Engineer: The target is a plasmid stabilization protein from an unclassified Devosia, possibly a single domain of it: MRWSREATKNLVELEAFLARNRPPAAARAAQIILEGVRQLRTFPASGRPADDTIDGTRDLIVPFGDGGYDIRYVLIDDDVVINAIRHTRQAGF

The starting nanobody, numbered sequentially along its chain, is: QVQLVESGGGLVQVGGSLRLSCVVSGSEGELIDIGWYRQAPGKRREMVADIIGASLTDYAGSVKGRFTISRDNAKKTSYLQMNNVKPEDTGVYYCRLNYDGSYWGQGTQVTVSS

Folding the sequences together gives this model.
């Protein structure tokens, strides 16, 4: 597993944002995101092909409340490269 | 260039304690995915403990409640506190960083004596 510089920044900023804006839920949300990352170590192909790219980029959607988080990655010879982590704005999944 | 240097290994008596350190150089930002692995003679390298993100830790079942992983991002250092050590904890302990690649240290020997 590898982390892009952008994905590292995304995770740090997202955890900080959750701690400031949603303290009661911040620990659970952070844990669910990081459990999604750990899932990709075991099941690299468990994400879906990204709808907005054609380059083999995948999305693992991690549901939380009415929204969730998107772990965007590429799979190169079973090696996971995490490219971005972001909050989704869509209800349900 | 990213380098990992483990230290703090040595001889420890059964039931004793030891603290391992891993100093990371050549990386930028926080150490968001760092862990410890070990290899006993004639066995495969196995995960001992890791940290992902700010605080998500995981431990091998054989070390839960005895070992504690920690990280100091200001010092670019991860620690493995080994308490109540057992003979089966003997092996070479490696630090691993997942960053723009996967990086390993050269290892530090831990020997548990009765």
């Amino acid at each position: 597993m590898r982390w892009s510089r952008e994905a590292t920044k995304n995770l740090v900023e997202l955890e900080a944002f959750l701690a400031r804006n949603r303290p009661p839920a911040a620990a659970r949300a952070a844990q669910i995101i990081l459990e999604g990352v750990r899932q990709l170590r075991t099941f690299p192909a468990s994400g879906r092909p990204a709808d907005d790219t054609i380059d083999g980029t995948r999305d693992l959607i991690v549901p939380f409340g009415d929204g969730g988080y998107d772990i965007r990655y590429v799979l190169i010879d079973d090696d996971v490269v995490i490219n971005a982590i972001r909050h989704t704005r869509q209800a349900g999944f | 260039q990213v380098q990992l240097v483990e230290s703090g290994g040595g001889l420890v008596q059964v039931g004793g304690s030891l603290r391992l350190s891993c100093v990371v150089s050549g990386s930028e930002g926080e150490l968001i995915d760092i862990g410890w692995y070990r290899q006993a003679p004639g066995k495969r390298r196995e995960m001992v403990a890791d940290i992902i993100g700010a605080s998500l830790t995981d431990y091998a079942g054989s070390v839960k409640g005895r070992f504690t992983i920690s990280r100091d991002n200001a010092k670019k250092t991860s620690y493995l506190q080994m308490n109540n050590v057992k003979p089966e904890d003997t092996g070479v302990y490696y630090c691993r960083l997942n960053y723009d690649g996967s990086y390993w240290g050269q290892g530090t020997q831990v020997t548990v004596s009765s």

Analyst: All structures and binding changes here come from computational prediction, not measurement.

Engineer: The first round is I52P/Y99M. In CDR2, Ile52 packs against the target's Leu34, Val37 and Arg41; in CDR3, Tyr99 makes a backbone-to-backbone hydrogen bond with the target's Trp3. What happens?

Analyst: The pair is expected to reduce affinity sharply, and no reliable binding pose emerges. Proline may distort CDR2 and give up nonpolar contact, though either change could be responsible.

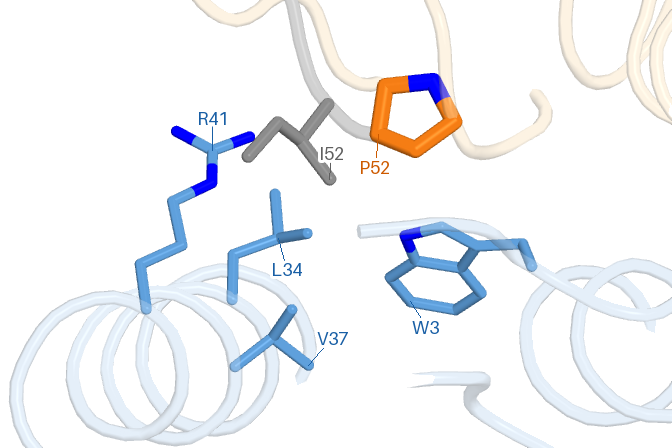
I52P beside the target's Trp3, Leu34, Val37 and Arg41, with the old side chain gray, the new one orange and target residues blue. Each close-up shows one of several predicted models, with close polar atoms joined by dashes; only those that persist from model to model count as bonds in the text.

Engineer: What about E30K in CDR1, where Glu30 rests against the target's Val12?

Analyst: It is expected to reduce affinity. The pose is uncertain, but an added positive charge may be unwelcome near this arginine-rich surface.

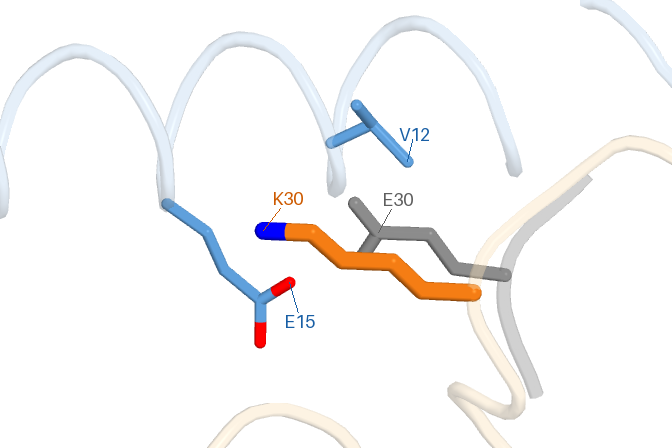
E30K with the target's Val12 and Glu15.

Engineer: Next is S102I. Ser102, in CDR3, only grazes the target's Met1 and Arg2.

Analyst: This is expected to reduce affinity too. The variant cannot be placed with confidence, so the contacts offer no explanation.

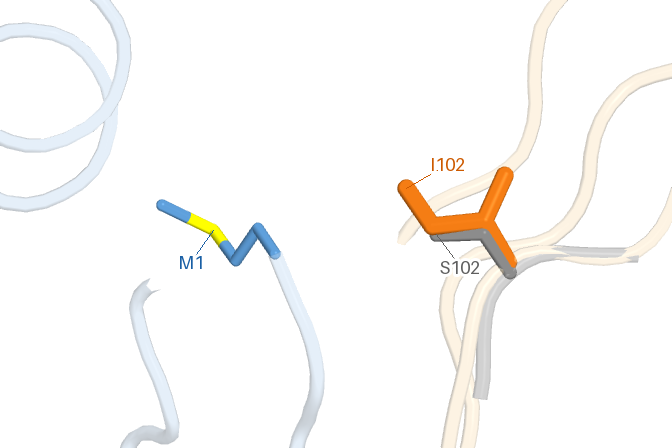
S102I laid onto the earlier design's pose, near the target's Met1.

Engineer: And Y99V alone, at the residue whose backbone bonds to the target's Trp3?

Analyst: Valine is expected to reduce affinity, with no dependable pose. It could make the same backbone bond in principle, so tyrosine's side chain may help hold the loop in shape.

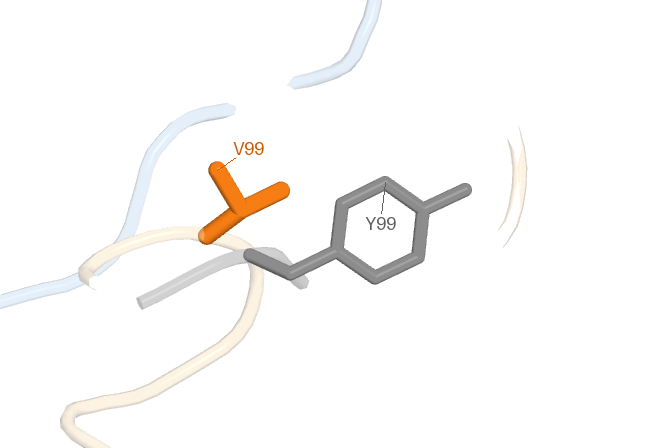
Y99V, with no target residue close enough to draw.

Engineer: Then D50N/Y99F, again at that Trp3 partner. Asp50, in CDR2, forms a salt bridge with the target's Arg41.

Analyst: Together they are expected to reduce affinity greatly, and the pose is unresolved. Neutral asparagine cannot form a salt bridge, a plausible cost, but the loss of tyrosine's hydroxyl may also count.

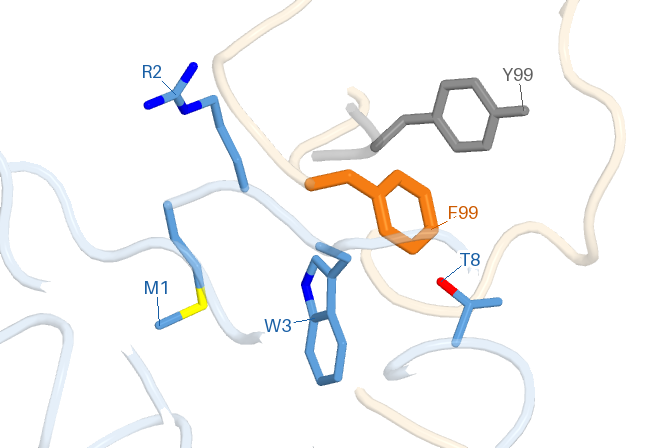
Y99F laid onto the earlier design's pose, with the target's Met1, Arg2, Trp3 and Thr8.

Engineer: Suppose the pair is A54N/Y99F. Ala54, in CDR2, hydrogen-bonds through its backbone to the target's Glu15.

Analyst: That is expected to reduce affinity, again without a trustworthy pose. The drop is smaller than when Y99F accompanies D50N, which hints that the charge on Asp50 matters.

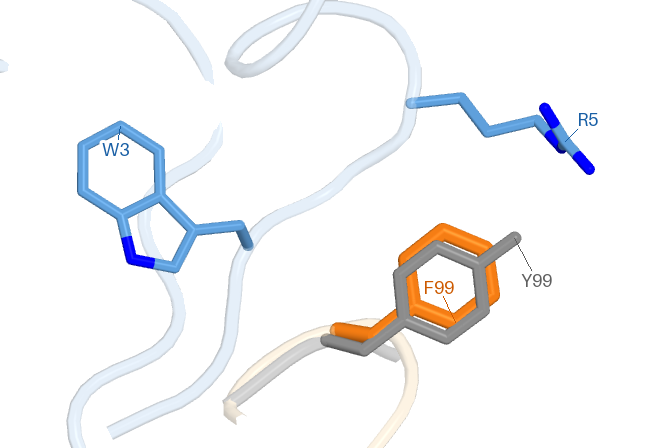
Y99F with the target's Trp3 and Arg5.

Engineer: How does A54R fare, at that same position beside the target's Glu15?

Analyst: Arginine is expected to reduce affinity. It could in principle pair with the glutamate, but no convincing pose supports that. A long, charged side chain may fit poorly here.

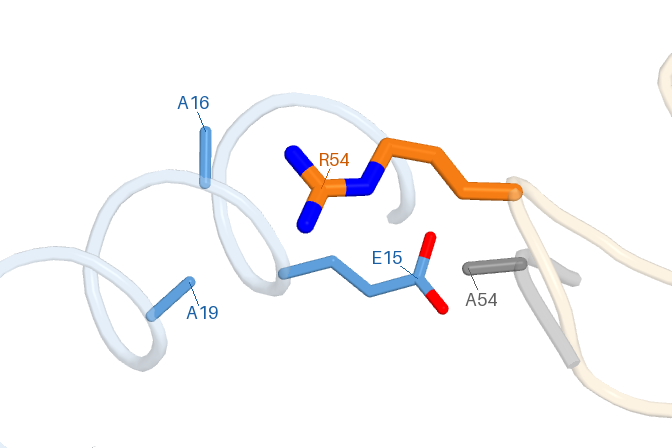
A54R with the target's Glu15, Ala16 and Ala19.

Engineer: Now L56T/D58E in CDR2. Leu56 lies against the target's Leu34, while Asp58 packs against the target's Arg38 and forms a salt bridge with it.

Analyst: These are expected to reduce affinity substantially, leaving the pose in doubt. Threonine offers less nonpolar surface, and glutamate carries the charge farther out; either could spoil the fit.

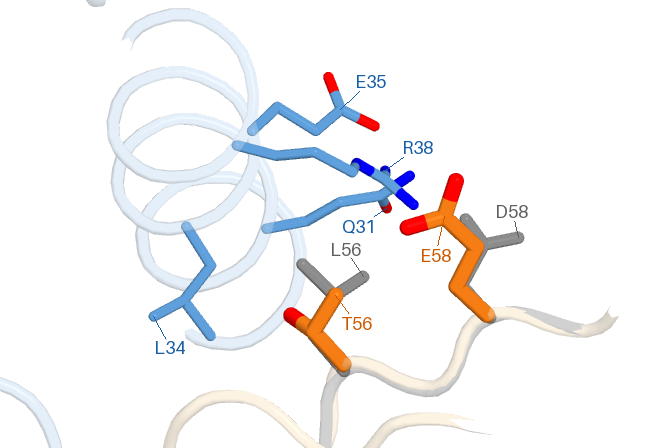
L56T/D58E laid onto the earlier design's pose, with the target's Gln31, Leu34, Glu35 and Arg38.

Engineer: What of N98H? Asn98, in CDR3, touches the target's Met1.

Analyst: Histidine is expected to reduce affinity. Its ring may be awkward beside the target's N-terminus, though without a firm pose that is a guess. The starting sequence remains the working design.

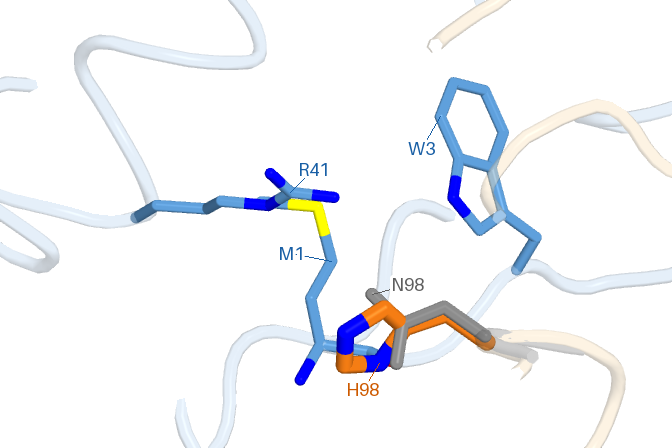
N98H with the target's Met1, Trp3 and Arg41.

Engineer: Next comes D33N/A54L. Asp33, in CDR1, packs against and hydrogen-bonds to the target's Trp3, and forms a salt bridge with its Arg41. Ala54 has the backbone bond to the target's Glu15.

Analyst: This pair is expected to enhance affinity and becomes the working design. The pose shifts: Asn33 bonds to the target's Thr8 instead, and Leu54 keeps the backbone bond while packing against the target's Val12 and Glu15. The binder's Ser55 gains hydrogen bonds to Glu15, and its Ile32 reaches Val12. Meanwhile the binder's Ile32 and Tyr99 lose Trp3, and Asn98 stops packing on Met1. A closer fit along the target's first helix probably outweighs those losses, but neither change earns the credit alone.

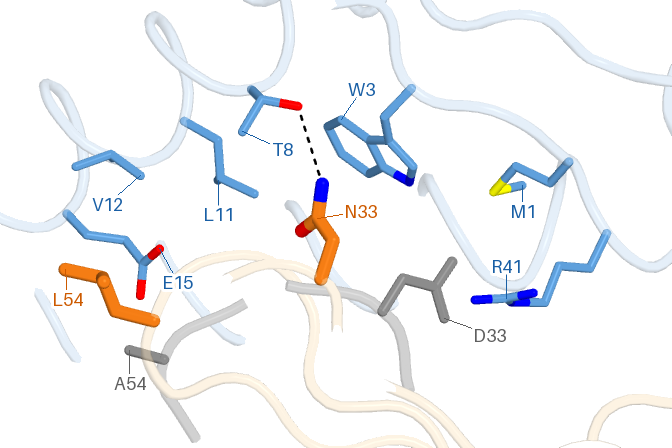
D33N/A54L with the target's Trp3, Thr8, Val12, Glu15 and Arg41 among the residues drawn.

Engineer: From there, N33S/Y99T? Asn33 bonds to the target's Thr8, and Tyr99 now bonds to its Arg5 and packs against Arg5 and Thr8.

Analyst: The combination is expected to reduce affinity. Ser33 only brushes the target's Trp3 and Thr8, and Thr99 its Arg2 and Trp3; both seem too short to keep the old bonds. The binder's Asn98 also trades its contacts along the target's first three residues for a backbone-to-backbone bond with Trp3.

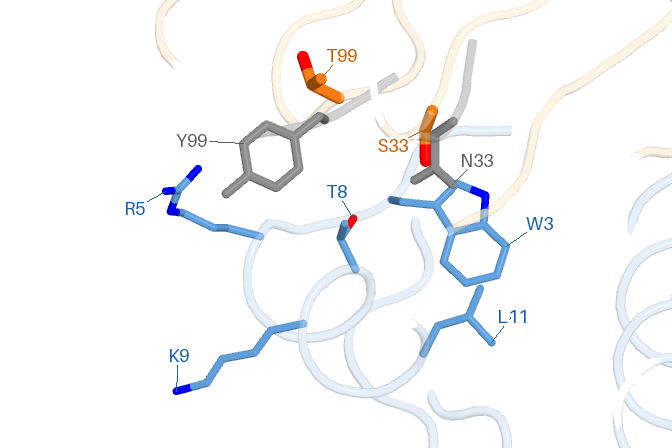
N33S/Y99T with the target's Trp3, Arg5, Thr8, Lys9 and Leu11.

Engineer: And T57I? Thr57, in CDR2, makes only glancing contact with the target's Leu34 and Arg38.

Analyst: It is expected to enhance affinity, and it joins the working design. Ile57 itself just skims the target's Leu34, but neighboring Leu56 now packs against the target's Leu11. The benefit may be indirect, through how the loop sits.

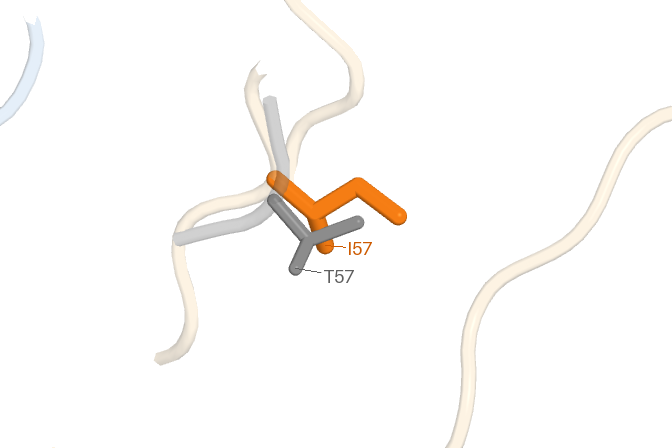
T57I, with no target residue near enough to show.

Engineer: Consider L54N/D100G. Leu54 packs against the target's Val12 and Glu15. Asp100, in CDR3, lies against the target's Arg5 and shares a backbone bond with its Trp3.

Analyst: The two are expected to reduce affinity. Asn54 retains only the backbone bond to the target's Glu15, Gly100 hardly meets the target, and Leu56 loses the target's Leu11. Lost packing at either site could explain it, as could glycine's flexibility.

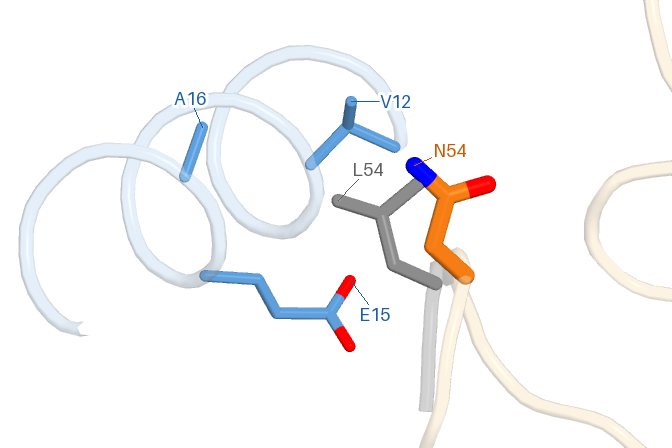
L54N with the target's Val12, Glu15 and Ala16.

Engineer: What if L54Y alone replaces the leucine against the target's Val12 and Glu15?

Analyst: Tyrosine is expected to reduce affinity. It keeps the same packing partners and backbone bond, so the contacts don't explain the drop. Leucine's size and shape may simply suit this patch better.

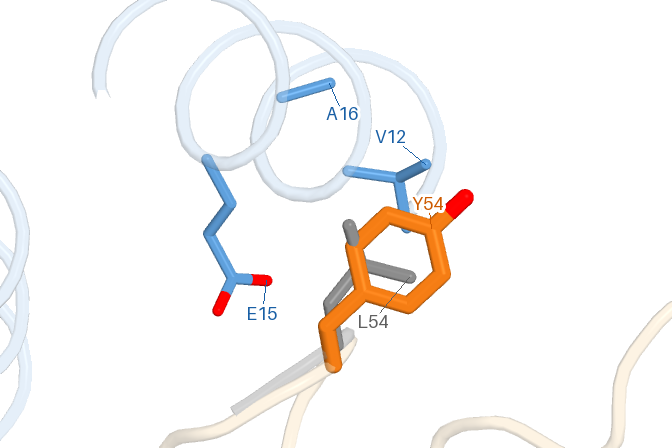
L54Y with the target's Val12, Glu15 and Ala16.

Engineer: Then I32Y/S102I. Ile32, in CDR1, packs against the target's Thr8 and Val12, and Ser102 scarcely reaches the target's Arg2.

Analyst: This is expected to enhance affinity, so both changes are carried forward. Tyr32 keeps the same partners and Ile102 packs against the target's Arg2, although Asn98 loses a bond to the target's Met1 backbone and Asp100 its bond to Trp3. The larger side chains may bury more surface. S102I alone fares worse in the starting design, so it may depend on the shifted pose, or Tyr32 may supply the gain.

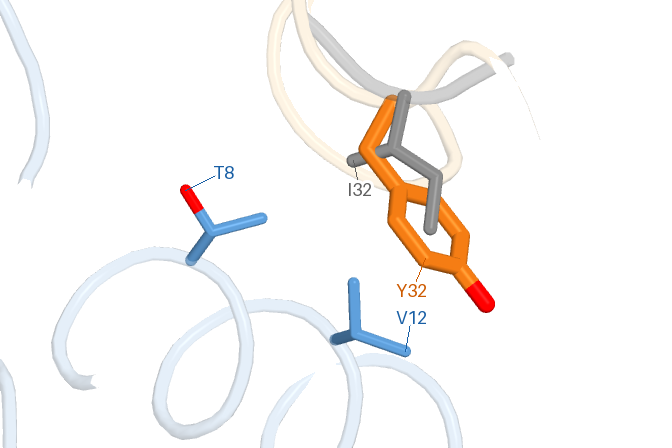
I32Y with the target's Thr8 and Val12.

Engineer: N33D/L54A restores two starting residues. Asn33 bonds to the target's Thr8, and Leu54 now covers its Val12, Glu15 and Ala16.

Analyst: The reversal is expected to reduce affinity markedly. Asp33 just grazes the target's Trp3 without recovering its salt bridge, and Ala54 holds only the target's Glu15. The binder's Ile52 gains the target's Leu11, but Leu56 loses Leu34 and Asn98 stops packing on Arg2 and Trp3. The pair appears to support the wider interface.

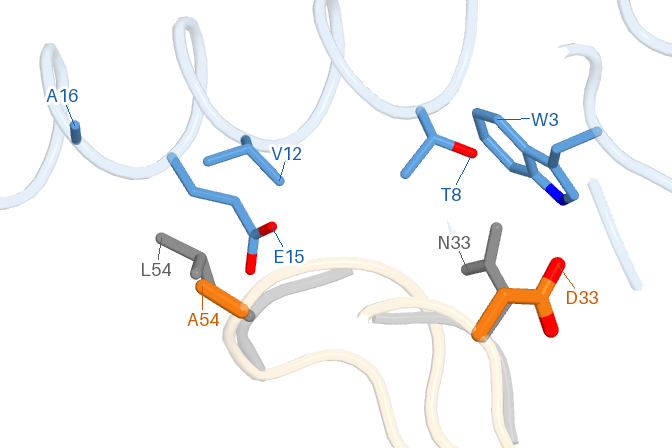
N33D/L54A with the target's Trp3, Thr8, Val12, Glu15 and Ala16.

Engineer: How about Y32P, where Tyr32 sits against the target's Thr8 and Val12?

Analyst: Proline is expected to reduce affinity. It touches only the target's Thr8, and although Asn33 gains packing on the target's Trp3, Leu54 no longer packs against Glu15 or Ala16. The small, rigid ring probably covers less of the helix and alters how the loops meet it.

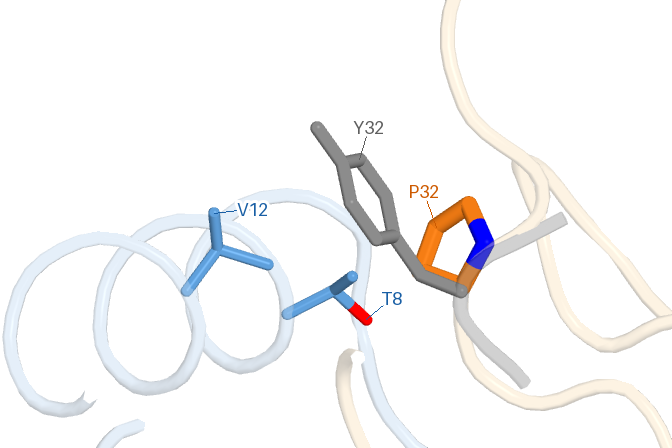
Y32P with the target's Thr8 and Val12.

Engineer: And N98S/D100T? Asn98 packs against the target's Arg2 and Trp3 and bonds to the Trp3 backbone; Asp100 rests against the target's Arg5.

Analyst: These are expected to reduce affinity by a wide margin. Ser98 barely reaches the target's Trp3 and Thr100 makes no lasting contact, while Tyr99 gains packing on the target's Thr8. CDR3 likely loses its hold through shorter reach, the missing negative charge, or both.

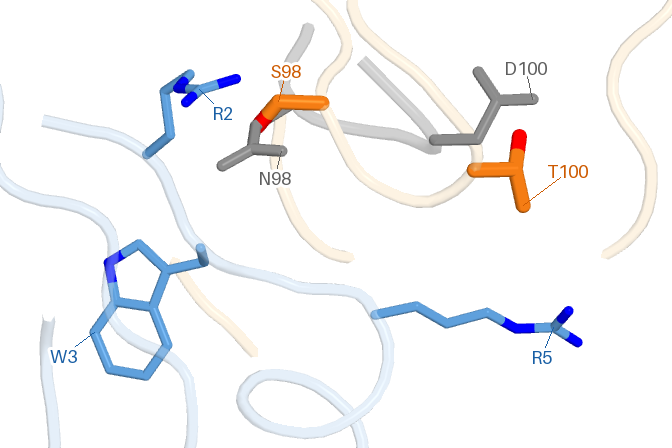
N98S/D100T with the target's Arg2, Trp3 and Arg5.

Engineer: Which design comes out best overall?

Analyst: The one carrying I32Y/D33N/A54L/T57I/S102I. It is expected to enhance affinity greatly over the start, and its interface is predicted with confidence: QVQLVESGGGLVQVGGSLRLSCVVSGSEGELYNIGWYRQAPGKRREMVADIIGLSLIDYAGSVKGRFTISRDNAKKTSYLQMNNVKPEDTGVYYCRLNYDGIYWGQGTQVTVSS

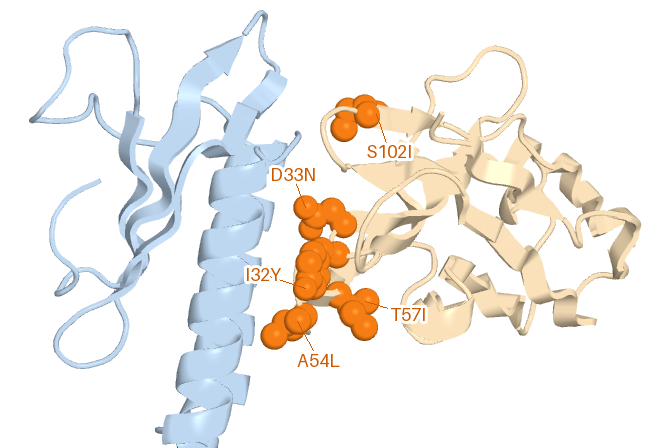
The final complex, with the target pale blue, the binder pale orange and side chains that differ from the start as orange spheres.

Engineer: So what does this target want from a binder?

Analyst: Along the target's first helix, the predictions favor nonpolar cover with well-placed hydrogen bonds: Tyr32 against Thr8 and Val12, Asn33 bonded to Thr8, Leu54 across Val12, Glu15 and Ala16, and Ser55 bonded to Glu15.

On the other helix, they favor Leu56 against the target's Ala30, Ile33 and Leu34, with Ile57 perhaps helping indirectly. Aspartates at binder positions 50 and 58 meet the target's Arg41, and Asp58 also pairs with Arg38. At the target's N-terminal end, the binder's Arg96 and Asn98 bond to the backbone, while Ile52 packs against Trp3, Asp100 against Arg5 and Ile102 against Arg2.

The predictions disfavor proline at binder position 32, lysine at 30, arginine or tyrosine at 54, histidine at 98 and valine at 99. With less certainty, since these come from paired changes, they also argue against proline at 52, neutralizing Asp50, altering Leu56 and Asp58, or trimming the side chains at 98 to 100.